Researcher: The binder covers a patch of shikimate kinase, from the PVC group of bacteria, where a helix lies beside a strand near the end of the chain. It is a minibinder of 85 residues.

The target sequence is: MSPCSLHIVTGGAGVGKSTFAKSLAVKHSAALLDSDTVTEPVVRAGLIGAGMSPEDRDSPDYKRLFRDAVYECLFQTAADNLSHVSVVIVGPFTRELTDPEWPQKLQTRFGIEPVIWYLTCDNEVRRQRIENRGNPRDQAKLIDWDQHVREAPVTKPAFQVNRIDTGS

The starting binder is: SIEGYMIEVSKPVLLVFFLPDGTVELDLWESADMPKPLRIPIVGVKSEKEILKGFRKFRKHLSKKDFKEMYRRLKRVAKRALKKF

Structure prediction before any mutation:
């Protein structure tokens, strides 16, 4: 009697979501559904078709066109698999963290109580991690780091979460 | 709720979980490819010394360099976390 579990790994860019989520998925023998990887070939093709940079992940146009669709792909994949495999979903979920009803919305949708993990670290640690990864998708953040920090305000989750400090 | 810490030095990753019942769980991945962590639960933790004593059991699983750096960071994390009560 080991029912499948749903884990949501959240936090800003560069906080170490992928590293923590991989460890969590190994620990729970879970499928790993990362917003940075699962839909990437489709998102790149769509951006190119729209005349946008295939590396754009931060513009208002990218977020308007792709953000909800990417999350929905992850949620639909999870819904198809939770009857027989645990799932770890990874994404910033910045808007959702401010919705006090989000945990209940997830429970209603999936039929199980989610385990939500909120990852944080200092902005300078985030910057260094982003720079060291060298991911082209992150270049806009590095070019204007002060603007990125202003546009990604301190998220205060509107519900109780499991907190992970990934740096000091 | 759980309060946790992720200490990543190079390949190895240490996860530190402060559980609501006063247990501290140490999970060591020597690399991301391991099928499961080395896990040490420490029940009834009252001081960082107990956490560090538990961590020293991982000595043989880490290079000397990685062990020293991870120990230094764990000591700092443990002091900070235990002050939050």

How do they meet?

Modeller: The binder's first strand pairs with the target's Arg163 and Asp165 through backbone hydrogen bonds, and its sheet covers the target's Phe20, Trp117, Ile164 and Lys27. All structures and binding outcomes here are computer predictions, not measurements. Each round makes replacements in the best binder so far, called the reference.

Researcher: What does F17Y do in round one? The binder's Phe17, on strand two, rests against the target's Phe20, Trp117 and Ile164.

Modeller: Computed binding goes up, and this becomes the reference. Tyr17 keeps the same partners, while the binder's Met6 loses contact with the target's Gly16. Tyrosine preserves the ring and adds a hydroxyl, but the contacts don't explain the gain.

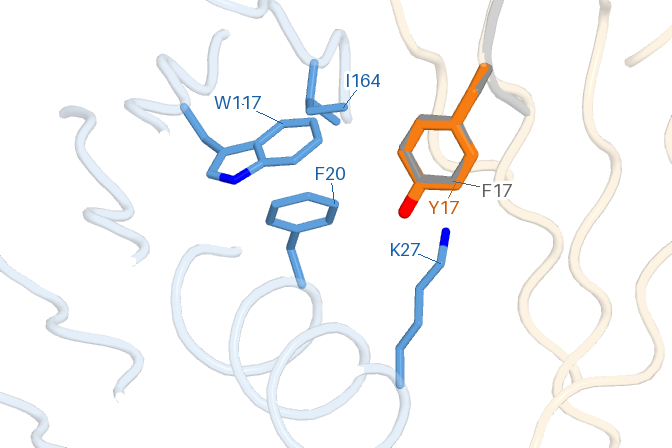
F17Y with the old side chain in gray, the new one in orange, and target Phe20, Lys27, Trp117 and Ile164 in blue. Throughout, dashed lines are the polar contacts of just the one model drawn; the description keeps to bonds found in a majority of the models.

Researcher: And A32P+P35A? In this binder loop, Ala32 has no stable contact and Pro35 only grazes the target's Val26.

Modeller: Predicted binding is stronger, and both are carried forward. The backbone of Pro32 hydrogen-bonds to the target's Lys22, while Ala35 still grazes Val26. Moving the proline may shape the loop favorably, though neither replacement can be credited alone.

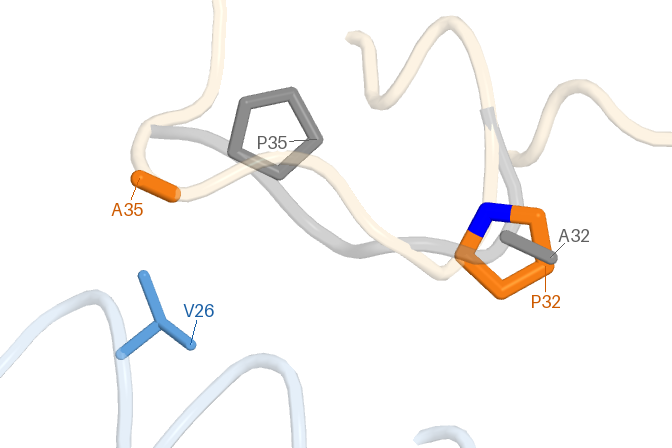
A32P+P35A beside target Val26.

Researcher: Round three is Y5R+A35N. The binder's Tyr5, on strand one, lies against the target's Asp165, and Ala35 brushes the target's Val26.

Modeller: Computed binding goes down sharply. Both new residues keep those contacts, but the binder's Arg80 loses its salt bridge to Asp165. A second arginine nearby may disturb that pairing, although the loop replacement could contribute.

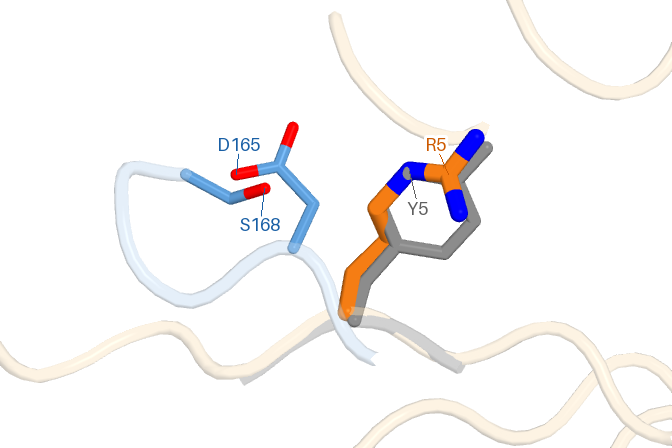
Y5R with target Asp165 and Ser168.

Researcher: What about Y17R, replacing the ring that sits on the target's Phe20, Trp117 and Ile164?

Modeller: Predicted binding is much weaker. Arg17 gives up that packing and puts a positive charge near the target's Lys27. The binder's Glu25 loses its bridge to that lysine, and its Trp29 leaves the target's Val26. Lost hydrophobic contact and repulsion probably both matter.

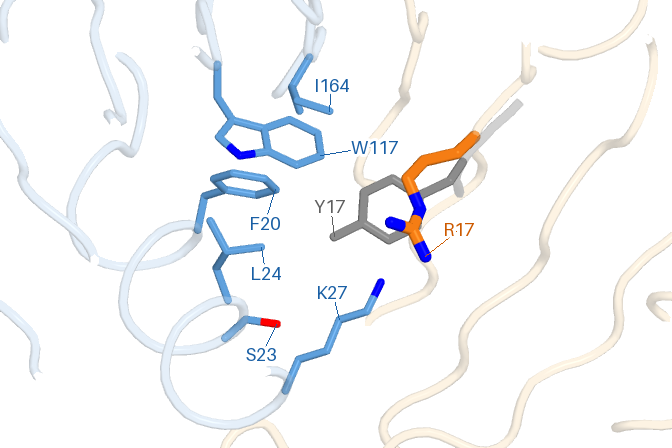
Y17R among target Phe20, Lys27, Trp117 and Ile164.

Researcher: Round five tries D27E. The binder's Asp27, on strand three, forms a salt bridge with the target's Lys27.

Modeller: Computed binding is essentially unchanged, so the reference keeps Asp27. Glutamate makes the same bridge, suggesting that either length of acid serves here.

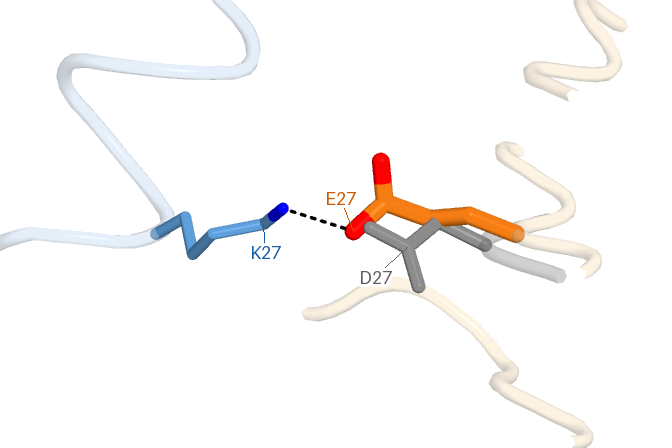
D27E next to target Lys27.

Researcher: How does Y17D+R39Y fare? The binder's Tyr17 covers the hydrophobic patch, and its Arg39, on strand four, sits near the like charge of the target's Lys27.

Modeller: Computed binding drops a long way. Asp17 only skims the target's Lys27 and Ile164, and Tyr39 hardly reaches that lysine. Any relief from repulsion is probably outweighed by losing the ring at position 17.

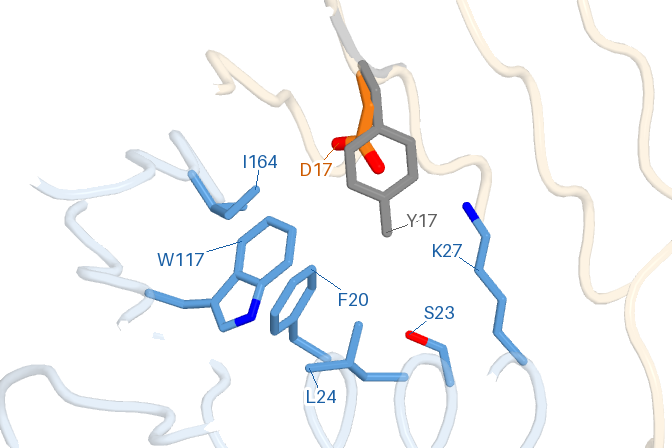
Y17D with target Phe20, Lys27, Trp117 and Ile164.

Researcher: Next is S1V+I2Q+M34V, all in binder loops. Ser1 hydrogen-bonds to the target's Gln160, Ile2 nestles against the target's Trp117 and Asn162, and Met34 brushes the target's Val26.

Modeller: Predicted binding is weaker. Val1 touches the target's Gln160 and Val161 without the hydrogen bond, and Val34 has no lasting contact. Gln2 keeps the backbone bonds to the target's Asn162 and Arg163 but loses Trp117. That lost nonpolar contact is one plausible cause among several.

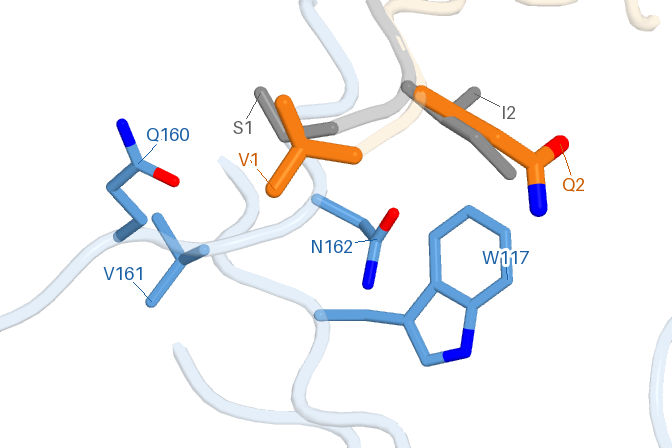
S1V+I2Q near target Trp117, Gln160, Val161 and Asn162.

Researcher: And I2S+Y5V+R73L? The binder's Ile2 meets the target's Trp117 and Asn162, Tyr5 meets the target's Asp165, and Arg73, on binder helix two, just reaches the target's Ser168.

Modeller: Predicted binding is far weaker. The binder has no reliable placement, so its new contacts can't be described. Shrinking two side chains around the paired strand may remove its support.

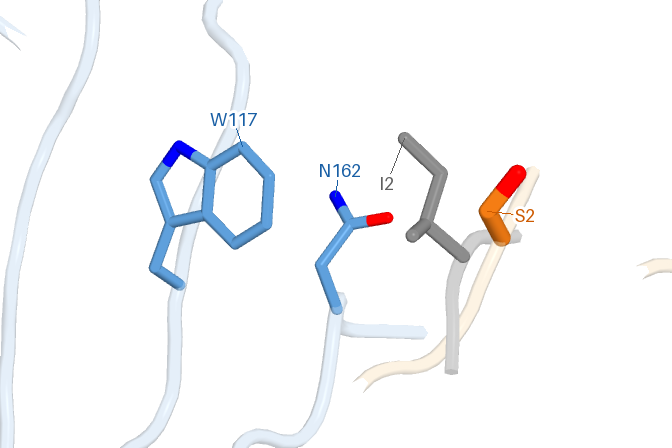
I2S beside target Trp117 and Asn162.

Researcher: Round nine is Y17F+S31N+V45T. The binder's Tyr17 lies on the hydrophobic patch, while its loop residues Ser31 and Val45 make no consistent target contact.

Modeller: Computed binding goes down. Phe17 still meets the target's Phe20, Trp117 and Ile164, and the other two remain unengaged. This agrees with the preference for tyrosine in round one, though the loop replacements may play a part.

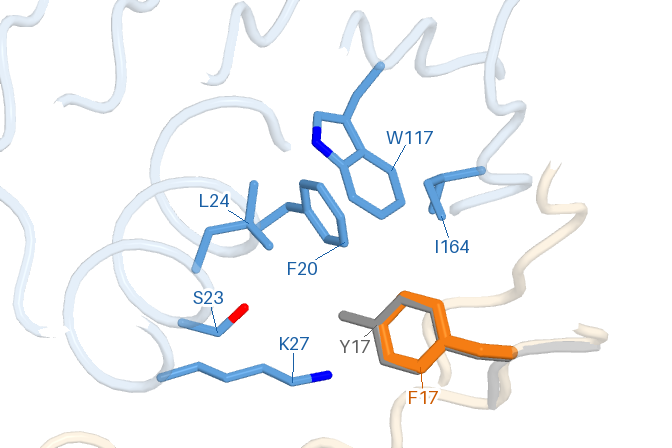
Y17F among target Phe20, Lys27, Trp117 and Ile164.

Researcher: What happens with V13F+L15D? On binder strand two, Val13 lightly touches the target's Thr19, and Leu15 presses on the target's Phe20.

Modeller: Computed binding falls steeply, and no dependable bound arrangement emerges. Burying an aspartate against Phe20 would likely be costly, and the bulkier Phe13 might crowd the helix, but their effects can't be separated.

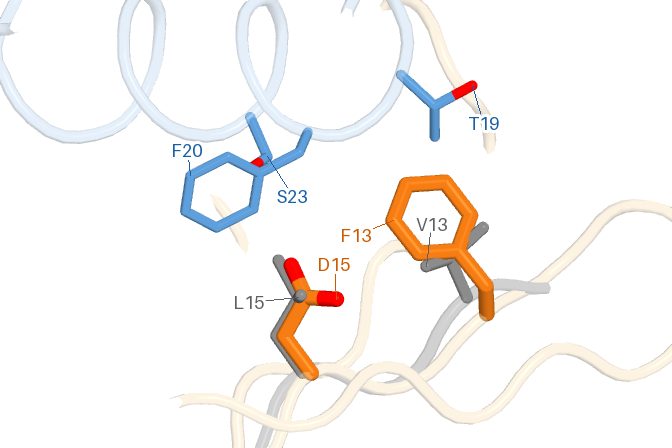
V13F+L15D, laid onto the earlier design's pose, with target Thr19, Phe20 and Ser23.

Researcher: Then M6Q+R73I. The binder's Met6, on strand one, contacts the target's Thr19, Phe20 and Thr166 and pairs backbones with its Asp165. The binder's Arg73 grazes the target's Ser168.

Modeller: Predicted binding weakens. Gln6 retains the backbone bond and Thr166 but loses Thr19 and Phe20, while Ile73 has no stable contact. A polar amide probably suits the helix face less well than methionine, though it isn't tested alone.

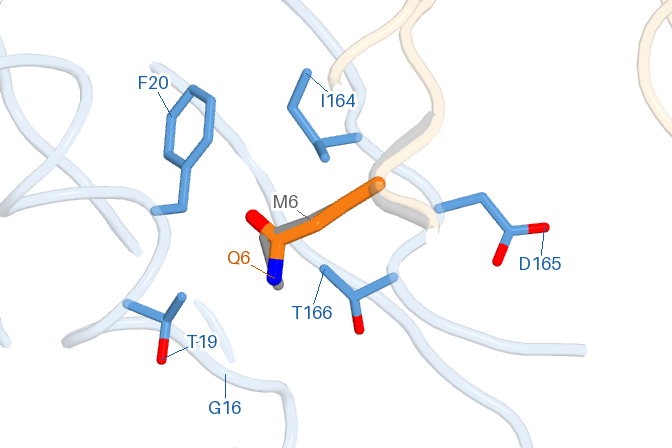
M6Q with target Thr19, Phe20, Asp165 and Thr166.

Researcher: Round twelve is E8W+E25D. Glu8, on binder strand one, skims the target's Thr19 and Arg129. Glu25, on binder strand three, bridges to the target's Lys27.

Modeller: Computed binding goes down. Trp8 gains packing against the target's Gly16 and Thr19, but Asp25 loses the bridge. The shorter acid may fail to reach the lysine, at a cost the added packing doesn't repay.

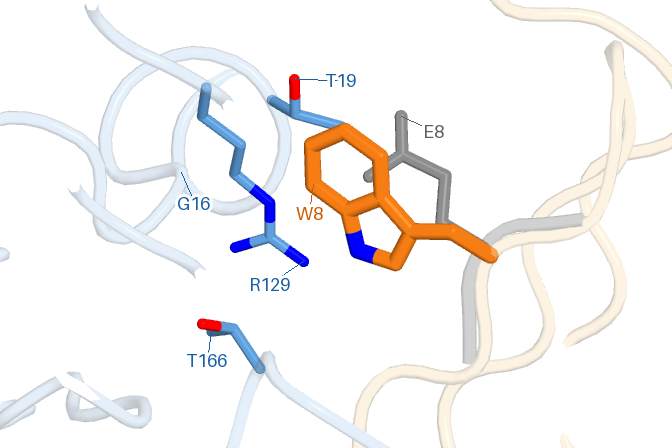
E8W near target Gly16, Thr19, Arg129 and Thr166.

Researcher: And E25L alone, replacing that same partner of the target's Lys27?

Modeller: Predicted binding is much weaker. Leu25 makes no lasting target contact. Both replacements at this position lose the salt bridge, which suggests that this reference depends on glutamate's charge and reach together.

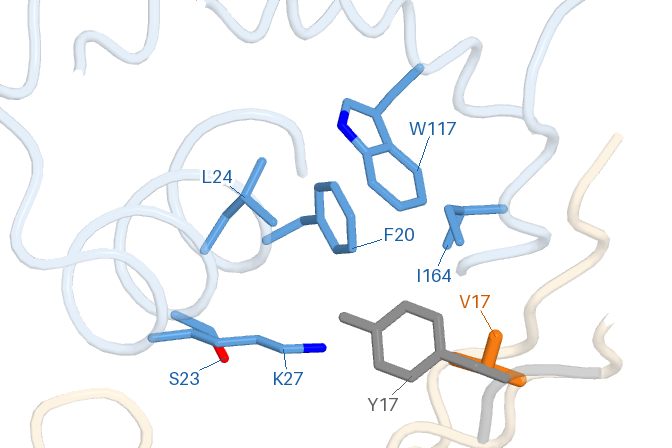
Y17V among target Phe20, Lys27, Trp117 and Ile164.

Researcher: Round fifteen is M6I+D33W.

Modeller: The order needs correcting first, because Y17V+W29E is round thirteen and precedes E25L. Before it, the binder's Tyr17 covers the hydrophobic patch, and its Trp29, on strand three, lies on the target's Ser23 and Val26. Computed binding goes far down. Val17 loses stable contact, Glu29 hydrogen-bonds to Ser23, and the binder's Leu15 picks up the target's Ile164. Those gains seem too small to make up for two aromatic rings. E25L is then round fourteen, and its much weaker predicted binding leaves Glu25 in the reference.

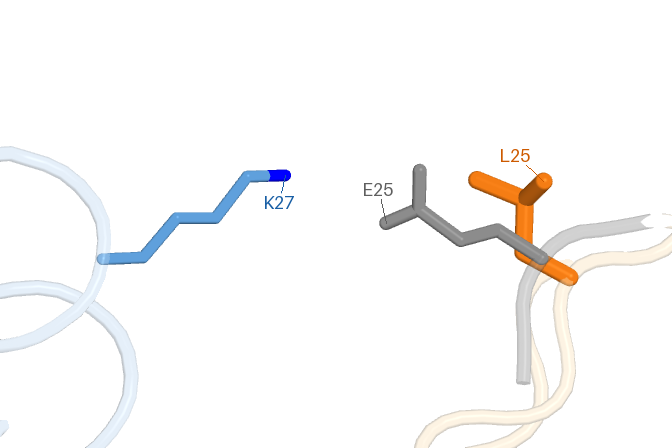
E25L next to target Lys27.

Researcher: So what does M6I+D33W do? The binder's Met6 touches the target's Thr19, Phe20 and Thr166, and its loop residue Asp33 brushes the target's Lys22.

Modeller: Computed binding goes down sharply. Ile6 keeps Phe20 and Thr166, trades Thr19 for the target's Ile164, and adds a backbone bond to its Ser168. Trp33 lies on the target's Thr19, Lys22 and Ser23. These contacts don't readily explain the drop, although both replacements of Met6 lose Thr19.

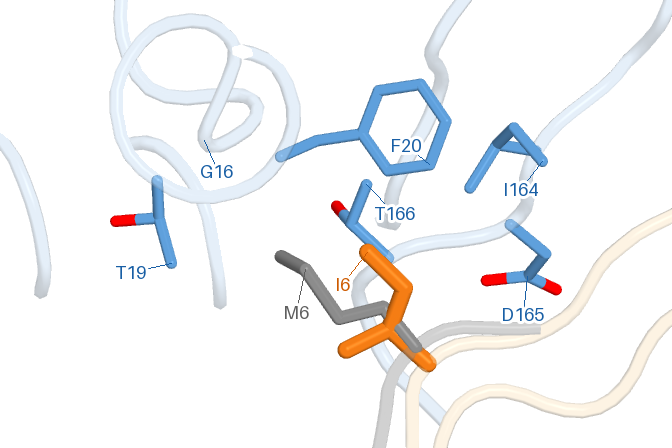
M6I with target Thr19, Phe20, Ile164 and Thr166.

Researcher: What about S1G+P12F+D27E? The binder's Ser1 hydrogen-bonds to the target's Gln160, its Pro12 on strand two has no regular contact, and its Asp27 bridges to the target's Lys27.

Modeller: Predicted binding is stronger, and all three enter the reference. Gly1 only skims the target's Gln160, Val161 and Asn162, Phe12 stays unengaged, and Glu27 keeps the bridge. Elsewhere, the binder's Val13 settles on the target's Thr19 and its Glu25 loses the bridge to Lys27. D27E alone is neutral, so the gain probably involves the others. Removing a proline might let the strand sit better.

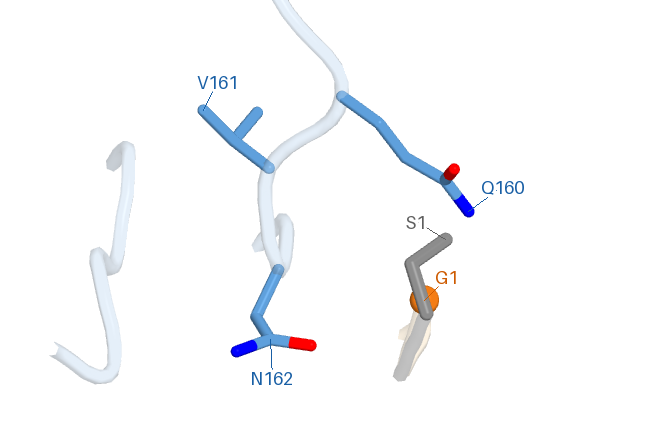
S1G beside target Gln160, Val161 and Asn162.

Researcher: And P32D+M34F? In this reference, the binder's Pro32 bonds through its backbone to the target's Lys22, and its Met34 rests on the target's Thr19, Lys22 and Ser23.

Modeller: Computed binding stays about level, so neither is kept. Asp32 grazes Lys22 and Phe34 leans on it. The binder's Ser31 gains a backbone bond to Lys22, and its Trp29 trades the target's Val26 for Thr19 and Lys22. Its Met6 and Val13 lose the target's Gly16 and Thr19, respectively. Gains and losses may cancel.

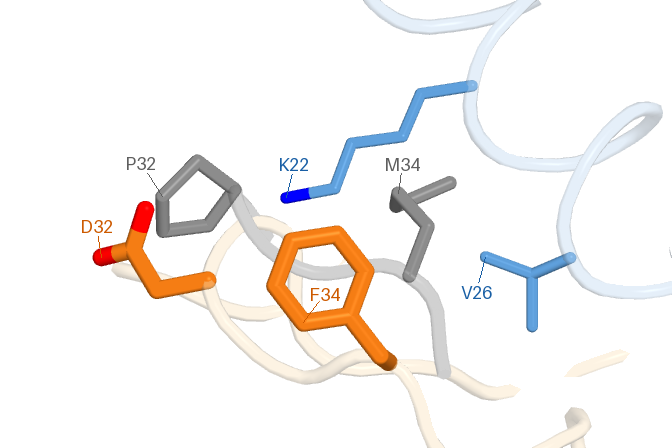
P32D+M34F, with the old binder laid onto the new pose, near target Lys22 and Val26.

Researcher: Which design is best overall?

Modeller: The one from round sixteen, carrying S1G+P12F+F17Y+D27E+A32P+P35A. Its predicted binding is far stronger than the starting binder's, and its interface is modelled with confidence.

Its sequence is: GIEGYMIEVSKFVLLVYFLPDGTVELELWESPDMAKPLRIPIVGVKSEKEILKGFRKFRKHLSKKDFKEMYRRLKRVAKRALKKF

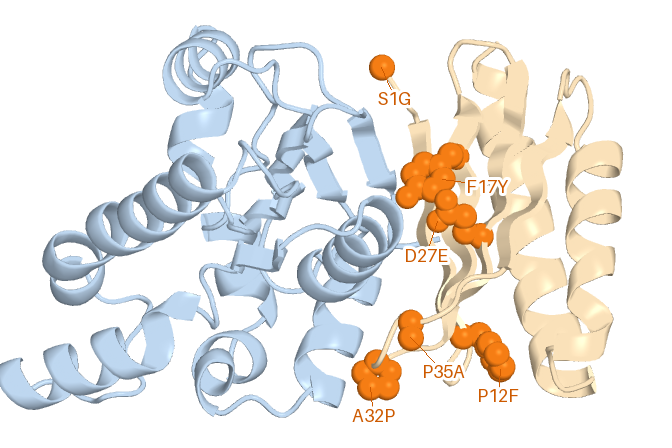
The final complex, with the target in pale blue, the binder in pale orange, and side chains that differ from the start as orange spheres.

Researcher: What does this target want from a binder?

Modeller: The predictions favor a strand paired with the target's Arg163 and Asp165, supported by nonpolar side chains such as the binder's Ile2, Met6 and Leu15. They favor an aromatic ring at binder position 17, preferably tyrosine, over the target's Phe20, Trp117 and Ile164. They also favor acids near the target's Lys27, with glutamate at binder position 25 and either acid at 27, although only the latter position bridges in the final design. That design keeps its Trp29 and Pro32 against the target helix and its Arg80 paired with the target's Asp165.

The predictions argue against charged or small residues at binder position 17 and leucine at 25. With less certainty, since those replacements come in combinations, they also disfavor polar residues at 2, 6 and 15, and bulky additions that come at the expense of existing contacts.